# A minibinder against Seleniivibrio dihydrofolate reductase

The target was dihydrofolate reductase from Seleniivibrio, possibly a single domain of it: MKELYLIAAMTKDRVIGSDGKMPWHIPQDLKMFRKITTGNIVVMGRKTYESIGKPLPERENIVLSHTPVEGVTVCGSILEAVRIGELSDKKLFFIGGAEVYGQVINIVSHMLISWINGSHKGDSYFPEIDFSEWHEADKAYYDDFTMVHYTRRQSSSYSLI

The starting design was a minibinder of 69 residues: MSERKRRFVERIRRASDSLSVEEMRREILEFVRESPNRRVAAKIARKAEEMEDKDQAEILLLMIENRLP

Here is the predicted structure of the unmutated complex.
């Protein structure tokens, strides 16, 4: 069985976006995101792709859309994206947005969450997390955020950070 | 249970074009009734009762594969 990942940055109250953008600018978090996802597969919703503006370099980019998107692999469903991951030795990371996280939180075995310090106003949220299902496999502290690697209970307890 | 789970998921995926959403709901509810992981099985059952299309059914099949023994 292939292990599935999501990676996200959020406030304590689970804000992930405001007006189609992250409401913070934290270069170290972006560096960690790049380090973790480089060489792997990233799966995102159409709105998230449009916000990024281009395919993320050095990663296989999959965009979830019912209509074509020039220059990237497009899947019409989560299942289609997962099947691509099953044919690959690369890890598969769901990277947002809110609708994608909501669809996959119950099927991933790993969450890499950057808990952003402070309060940020937003209109887009990560789904509610049932922490009883998750073990903290590792934690790393930074000036502006804390990154936690969660593994779903009864999954592998290894760390990417 | 691993073999029973694998056979179930393969059977439903293979038959998905010919099964209605209601038939898929019934199959999923019947399968999870016998699962030893009662907490996850109950979560899947609640979601199966709420599902409205085959894409949602496929997420439940992934949940069965990934989270049930």
């Amino acid at each position: 069985m292939k292990e599935l990942y999501l990676i996200a940055a959020m406030t304590k109250d689970r804000v992930i976006g405001s007006d189609g953008k992250m409401p913070w600018h934290i270069p170290q978090d972006l560096k960690m995101f790049r380090k973790i996802t480089t060489g792997n597969i990233v799966v995102m919703g159409r709105k998230t792709y449009e916000s990024i503006g281009k395919p993320l370099p050095e990663r296989e980019n999959i965009v979830l859309s019912h209509t074509p998107v020039e220059g990237v692999t497009v899947c019409g469903s989560i299942l289609e994206a997962v099947r691509i991951g099953e044919l690959s030795d690369k890890k598969l990371f769901f990277i947002g947005g809110a609708e994608v996280y909501g669809q996959v939180i119950n099927i991933v075995s790993h969450m890499l969450i950057s808990w952003i310090n402070g309060s940020h106003k937003g209109d887009s949220y990560f789904p509610e997390i049932d922490f009883s299902e998750w073990h903290e496999a590792d934690k790393a502290y930074y000036d502006d955020f804390t990154m936690v690697h969660y593994t779903r209970r009864q999954s592998s307890s290894y760390s990417l950070i | 249970m691993s073999e029973r789970k694998r056979r179930f998921v393969e059977r439903i995926r293979r038959a998905s074009d010919s099964l209605s959403v209601e038939e898929m709901r019934r199959e999923i509810l019947e399968f999870v009734r016998e699962s030893p992981n009662r907490r996850v099985a109950a979560k899947i059952a609640r979601k199966a009762e709420e599902m409205e299309d085959k894409d949602q059914a496929e997420i439940l099949l992934l949940m069965i594969e990934n989270r049930l023994p």

All structures and binding effects described here are computed predictions, and none should be taken as an experimental result.

## The binder's fourth helix

The first variant carried M63S, and the predicted effect on binding was to weaken it. In the starting design, which served as the baseline, M63 on the binder's fourth helix lay against N106 in a target loop. With serine there, the model could not place the binder reliably, so no new contacts could be read. Methionine is long and flexible enough to mould itself to a neighbouring surface, and the short, polar serine probably left that surface uncovered.

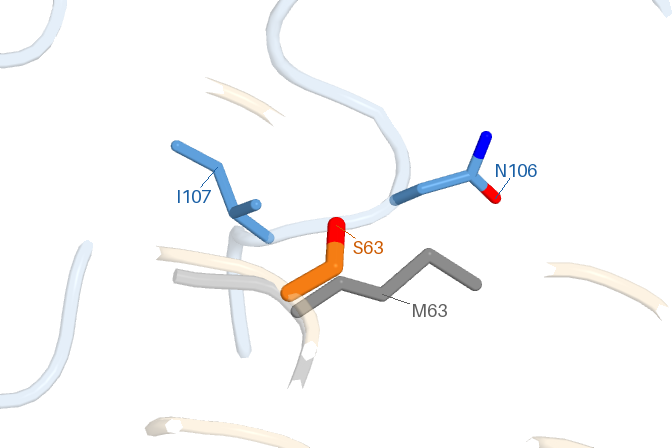
The M63S swap beside target N106 and I107, with the old side chain in gray, the new one in orange and the target's residues in blue. Each close-up shows one of several predicted models, with close polar atoms joined by dashes; the text counts only contacts that most of the models share.

The next swap was N66D, and here predicted binding dropped sharply. Binder N66 had rested against target M1 and formed a hydrogen bond to the backbone of target I107, whereas the variant had no dependable bound arrangement. Aspartate is nearly the same shape as asparagine, but it cannot donate a hydrogen bond from its side chain, and it carries a negative charge. That charge may have been unwelcome, since the adjacent binder residue E65 already sat close to the target's acidic E86.

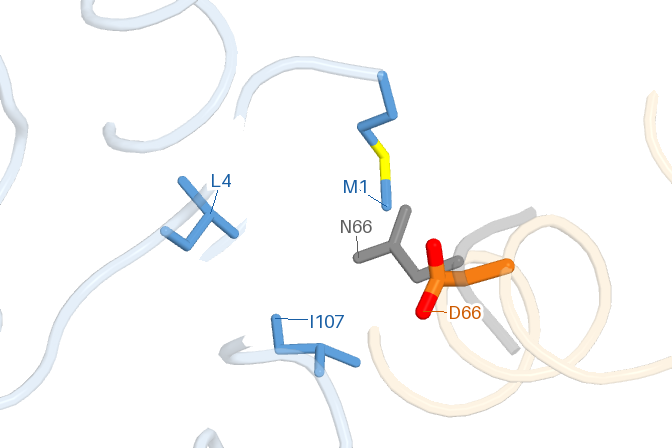
The N66D swap, shown with target M1, L4 and I107.

For R13M/R67H, the model expected binding to fall steeply. R13, on the binder's first helix, had been near the like charge of target R83. R67, on the fourth helix, had formed a salt bridge with target E133 while lying against target R152, despite their shared positive charge. The variant's position on the target was uncertain. Methionine should have eased any repulsion from R83, while the short, mostly neutral histidine seemed a poor partner for E133, but this variant could not separate the two effects.

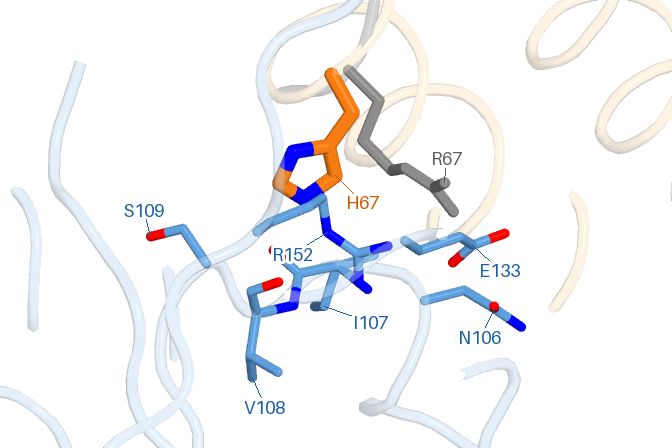
The R67H swap, shown with target N106, I107, V108, S109, E133 and R152.

With L62K, computed binding came out far weaker than for the baseline. Binder L62 had nestled against target L79, V82 and I107, a hydrophobic patch formed where a helix meets a loop. No trustworthy complex emerged with lysine. Burying its charged amino group among those side chains would mean stripping away water with little compensation, a plausible reason for the loss.

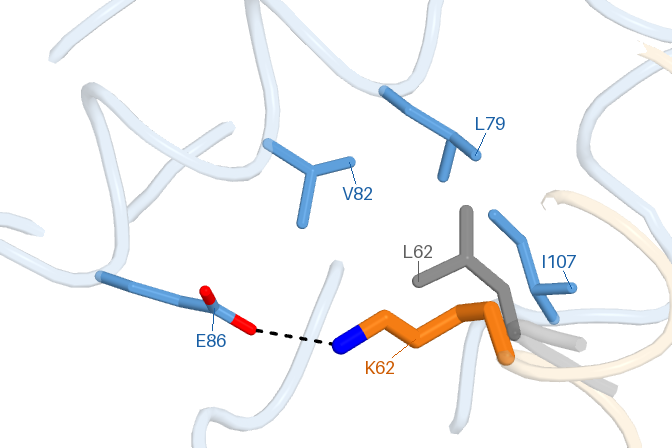
The L62K swap, shown with target L79, V82, E86 and I107.

## Around target E133 and N106

When R67K was present, the binder's modelled hold on the target loosened greatly. Lysine kept the positive charge that binder R67 had offered to target E133, yet the model found no convincing way to dock the variant. Charge alone therefore appeared insufficient. Arginine reaches farther and ends in a flat guanidinium group, which can donate hydrogen bonds in several directions and can stack against another arginine, such as target R152.

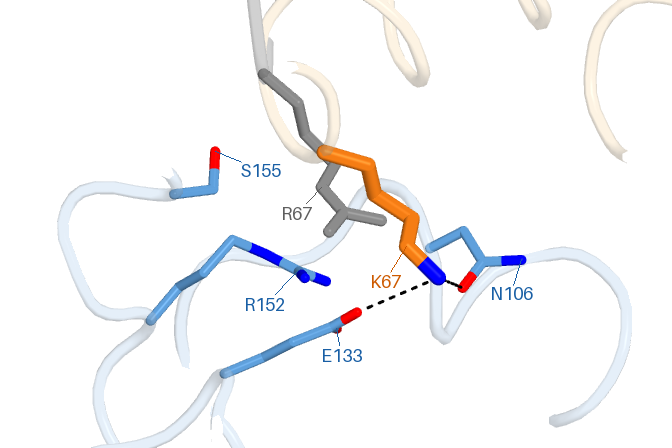
The R67K swap, shown with target N106, E133, R152 and S155.

Against the baseline, R39A/R67Y likely lost on binding, by a wide predicted margin. R39, on the binder's third helix, had made a salt bridge with target D130 and a hydrogen bond to target S132, neither of which an alanine side chain can supply. Tyrosine at binder position 67 offered a flat ring but no positive charge for E133. The bound geometry was left unresolved, and either swap could have contributed.

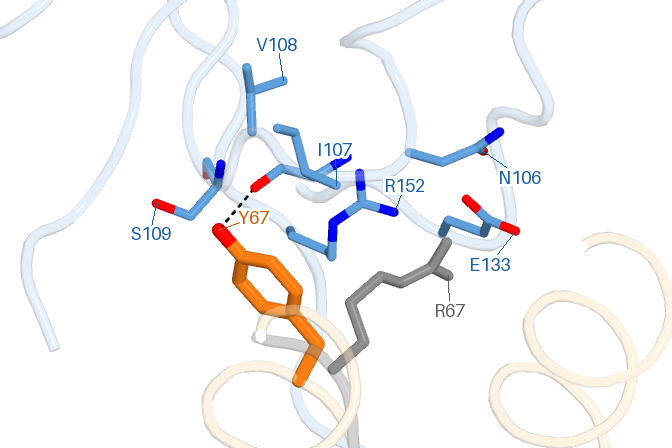
The R67Y swap, shown with target N106, I107, V108, S109, E133 and R152.

What R67W did to predicted binding was to weaken it severely. Tryptophan has a broad face that might in principle lie against target R152, but it is bulky, rigid and unable to form the salt bridge with target E133. Again the binder could not be positioned with any assurance. Taken with the lysine variant, this suggested that the site needed charge and shape together.

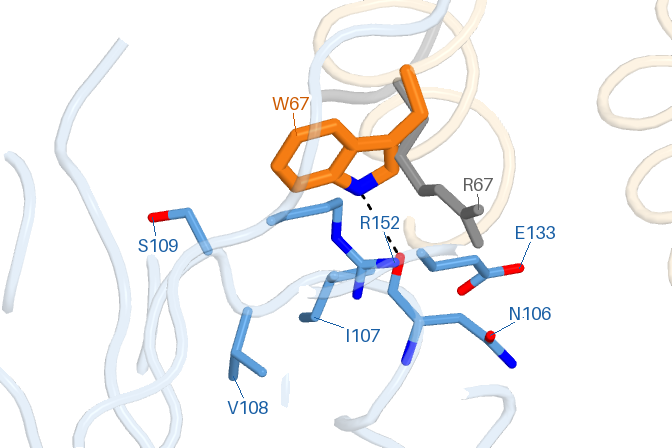
The R67W swap, shown with target N106, I107, V108, S109, E133 and R152.

Then came K47L, which raised predicted binding greatly. Position 47, on the binder's third helix, only grazed target N106, whether it held lysine or leucine. The differences lay elsewhere: binder K43 gained a hydrogen bond to N106, and binder R39 lost its salt bridge with target D130. These contacts did not readily explain so large a gain. Leucine favours helices, and removing a positive charge one turn from K43 may have helped that side chain settle against the target. K47L was carried forward into the baseline.

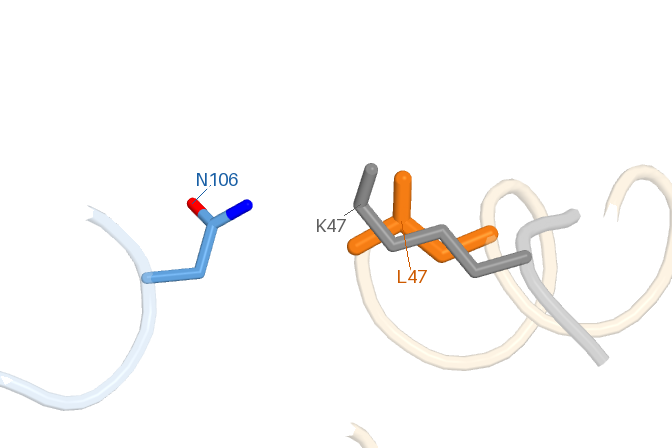
The K47L swap, shown with target N106.

## Along the face of the fourth helix

For E65D, the model expected binding to fall. In the baseline, binder E65 made only glancing contact with target M1, and the shorter aspartate rested against it more fully. The contacts thus gave no explanation for the decline. Aspartate is less suited to the middle of a helix than glutamate, so the cost may have arisen within the binder itself.

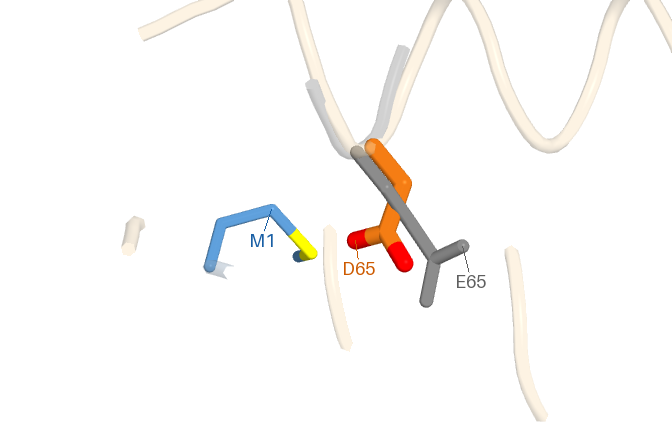
The E65D swap, shown with target M1.

With M63A/R67D, predicted binding came out much weaker than for the baseline. Binder M63 had covered target N106, and binder R67 by now donated a hydrogen bond to the N106 backbone in addition to its contacts with E133 and R152. The variant yielded no reliable complex. Alanine removed most of the side chain at position 63, and aspartate replaced a positive partner for E133 with a like charge. Both positions had been sensitive to single swaps, so the loss could not be assigned to one.

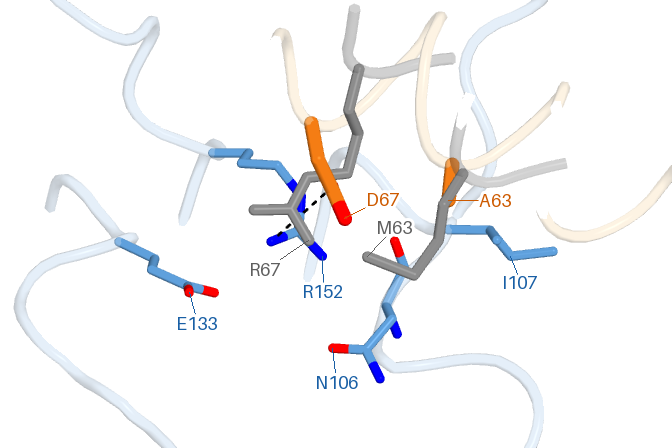
The R67D and M63A swaps, shown with target N106, I107, E133 and R152.

Once I59G was introduced, the computed hold on the target loosened. Binder I59 had leaned on target I78, while glycine merely brushed target I107. Farther along the helix, binder N66 lost its hydrogen bond to the I107 backbone. Glycine has no side chain to bury and makes a helix more flexible, so the swap probably both removed a hydrophobic contact and unsettled the neighbouring turns.

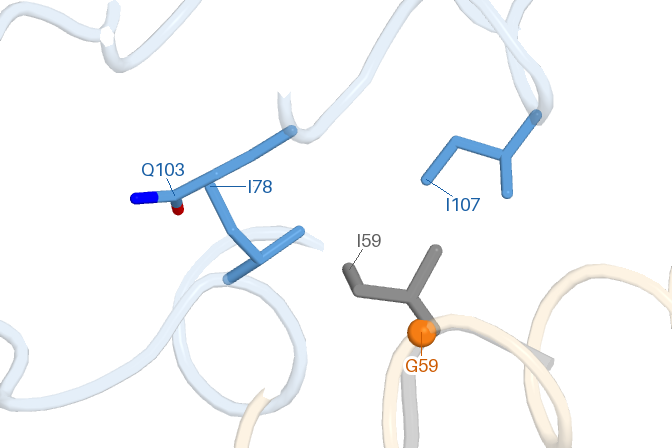
The I59G swap, shown with target I78, Q103 and I107.

## The rim of the interface

Against the baseline, N37D likely tied on predicted binding. N37, in a binder loop, had been in marginal contact with target S155, and aspartate formed a hydrogen bond to it. A hydrogen bond at the edge of an interface often just replaces one made with water, which may be why this one brought no clear benefit. The baseline stayed as it was.

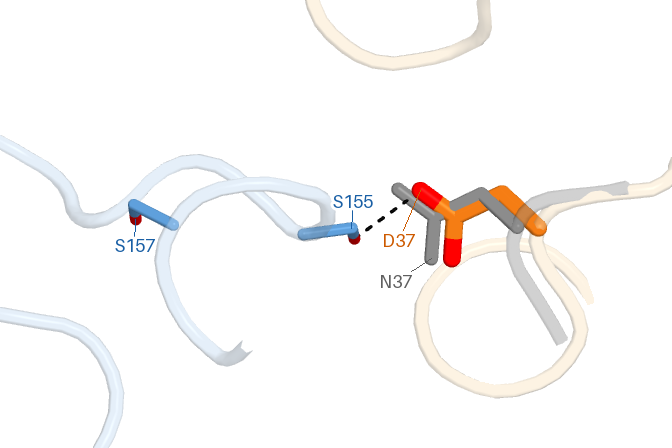
The N37D swap, shown with target S155 and S157.

The predicted effect of N37D/D55E was to strengthen binding. This time binder D37 only skimmed target S155, much as asparagine had. On the binder's fourth helix, D55 had made no lasting contact with the target, but glutamate, longer by one methylene group, reached target H66 and formed a hydrogen bond. Because N37D alone had tied with the same baseline, the gain probably came from D55E, through added reach or a steadier helix, although the swaps could have cooperated. Both were carried forward.

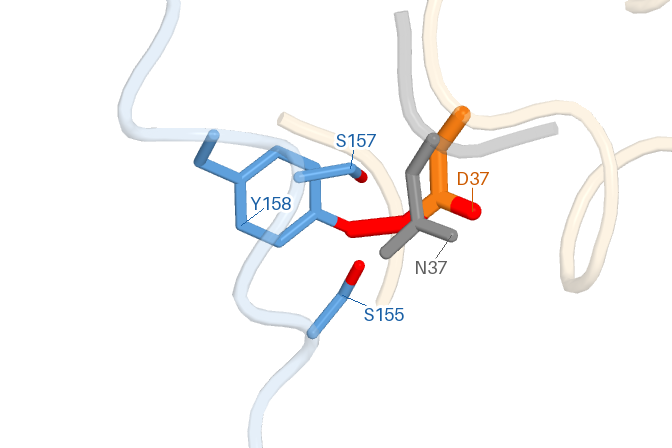
The N37D swap, shown with target S155, S157 and Y158.

## The end of the fourth helix

Here R67H, tried by itself, lowered predicted binding drastically. In the baseline, binder R67 linked the backbone of target N106 with target E133 and R152. With histidine, the model settled on no credible arrangement, and the compact ring was presumably unable to span those partners. The histidine swap was thus enough to cause a large computed loss without R13M, whose own effect remained unknown.

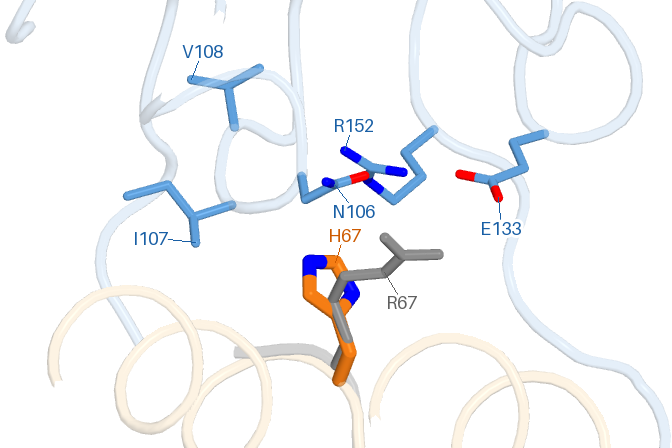
The R67H swap, with the variant laid onto the earlier design's pose, shown with target N106, I107, V108, E133 and R152.

For R67Q, the model expected binding to fall a long way. Glutamine preserved the hydrogen bond to the backbone of target N106 and the contact with target R152, and it added a backbone hydrogen bond with target S155. Being neutral, however, it could not keep the salt bridge with target E133.

The binder also shifted on the target. Its I59 came to rest on target I107 and its R13 moved away from target R83, but its K43 approached the like charge of R152. Hydrogen bonds from binder R39 to target S132, and from binder N66 to the I107 backbone, disappeared. Together with the other swaps at position 67, this suggested that arginine's combination of reach, flatness and charge helped fix the orientation of the whole binder.

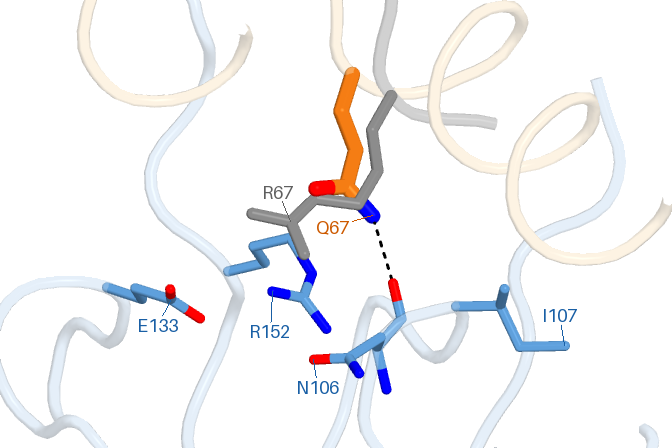
The R67Q swap, shown with target N106, I107, E133 and R152.

With N66R, modelled binding came out far stronger than for the baseline. Binder N66 had touched target M1 and hydrogen-bonded to the I107 backbone. Arginine gave up that bond but kept the M1 contact, extended along target L4, formed a hydrogen bond to the backbone of target K2 and made a salt bridge with target E86. Elsewhere, binder K43 settled against target E133.

Arginine seemed to suit this mixed surface, offering a hydrocarbon stem to the nonpolar residues and a charged tip to the backbone and to E86. The same acidic neighbour could account for the poor prediction for aspartate at this position. N66R was carried forward.

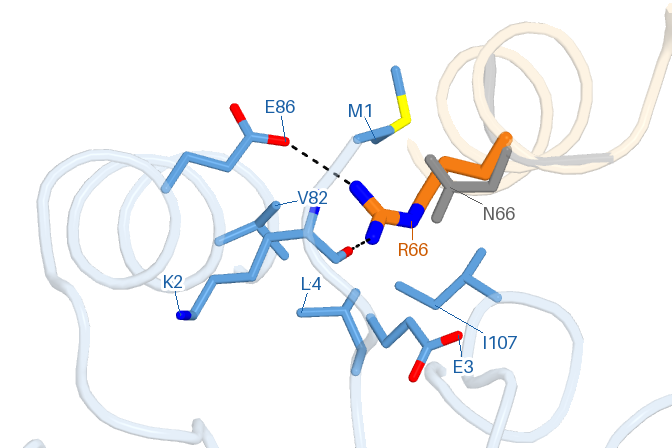
The N66R swap, shown with target M1, K2, E3, L4, V82, E86 and I107.

## The assembled interface

The best design overall carried N37D/K47L/D55E/N66R: MSERKRRFVERIRRASDSLSVEEMRREILEFVRESPDRRVAAKIARLAEEMEDKEQAEILLLMIERRLP

It was predicted to bind far better than the starting design, and its interface was modelled with confidence. In this complex, binder E55 formed its hydrogen bond with target Q103 instead of H66, binder D37 again bonded to target S155, and binder R39 lay against target Y158. The rim contacts had varied from one model to the next, so they deserved less weight than the central ones.

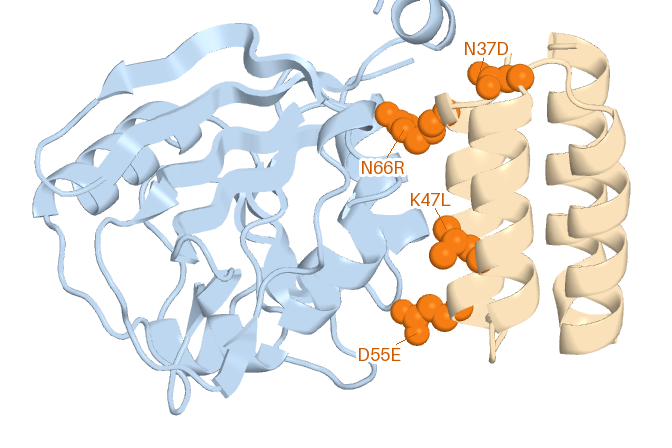
The whole final complex, with the target in pale blue, the binder in pale orange and the side chains that differ from the start as orange spheres.

## What this target wants from a binder

The predictions favoured a helix presenting sizeable hydrophobic side chains: I59 against target I78 and Q103, L62 against target L79 and I107, and M63 against target N106. At the end of that helix they favoured two arginines, with R66 reaching target E86 and the start of the target chain, and R67 joining target E133, R152 and the N106 backbone. On the binder's third helix, K43 engaged both N106 and E133, and leucine was preferred to lysine at position 47 despite little direct contact. At binder positions 55 and 65, glutamate appeared preferable to aspartate.

The changes to avoid, on these predictions, were shrinking the side chain at binder position 59 or 63, putting a charge into the hydrophobic patch at 62, and placing an acid at 66. Above all, the predictions favoured keeping arginine at 67, since every variant that replaced it, even with lysine, was expected to bind far more weakly.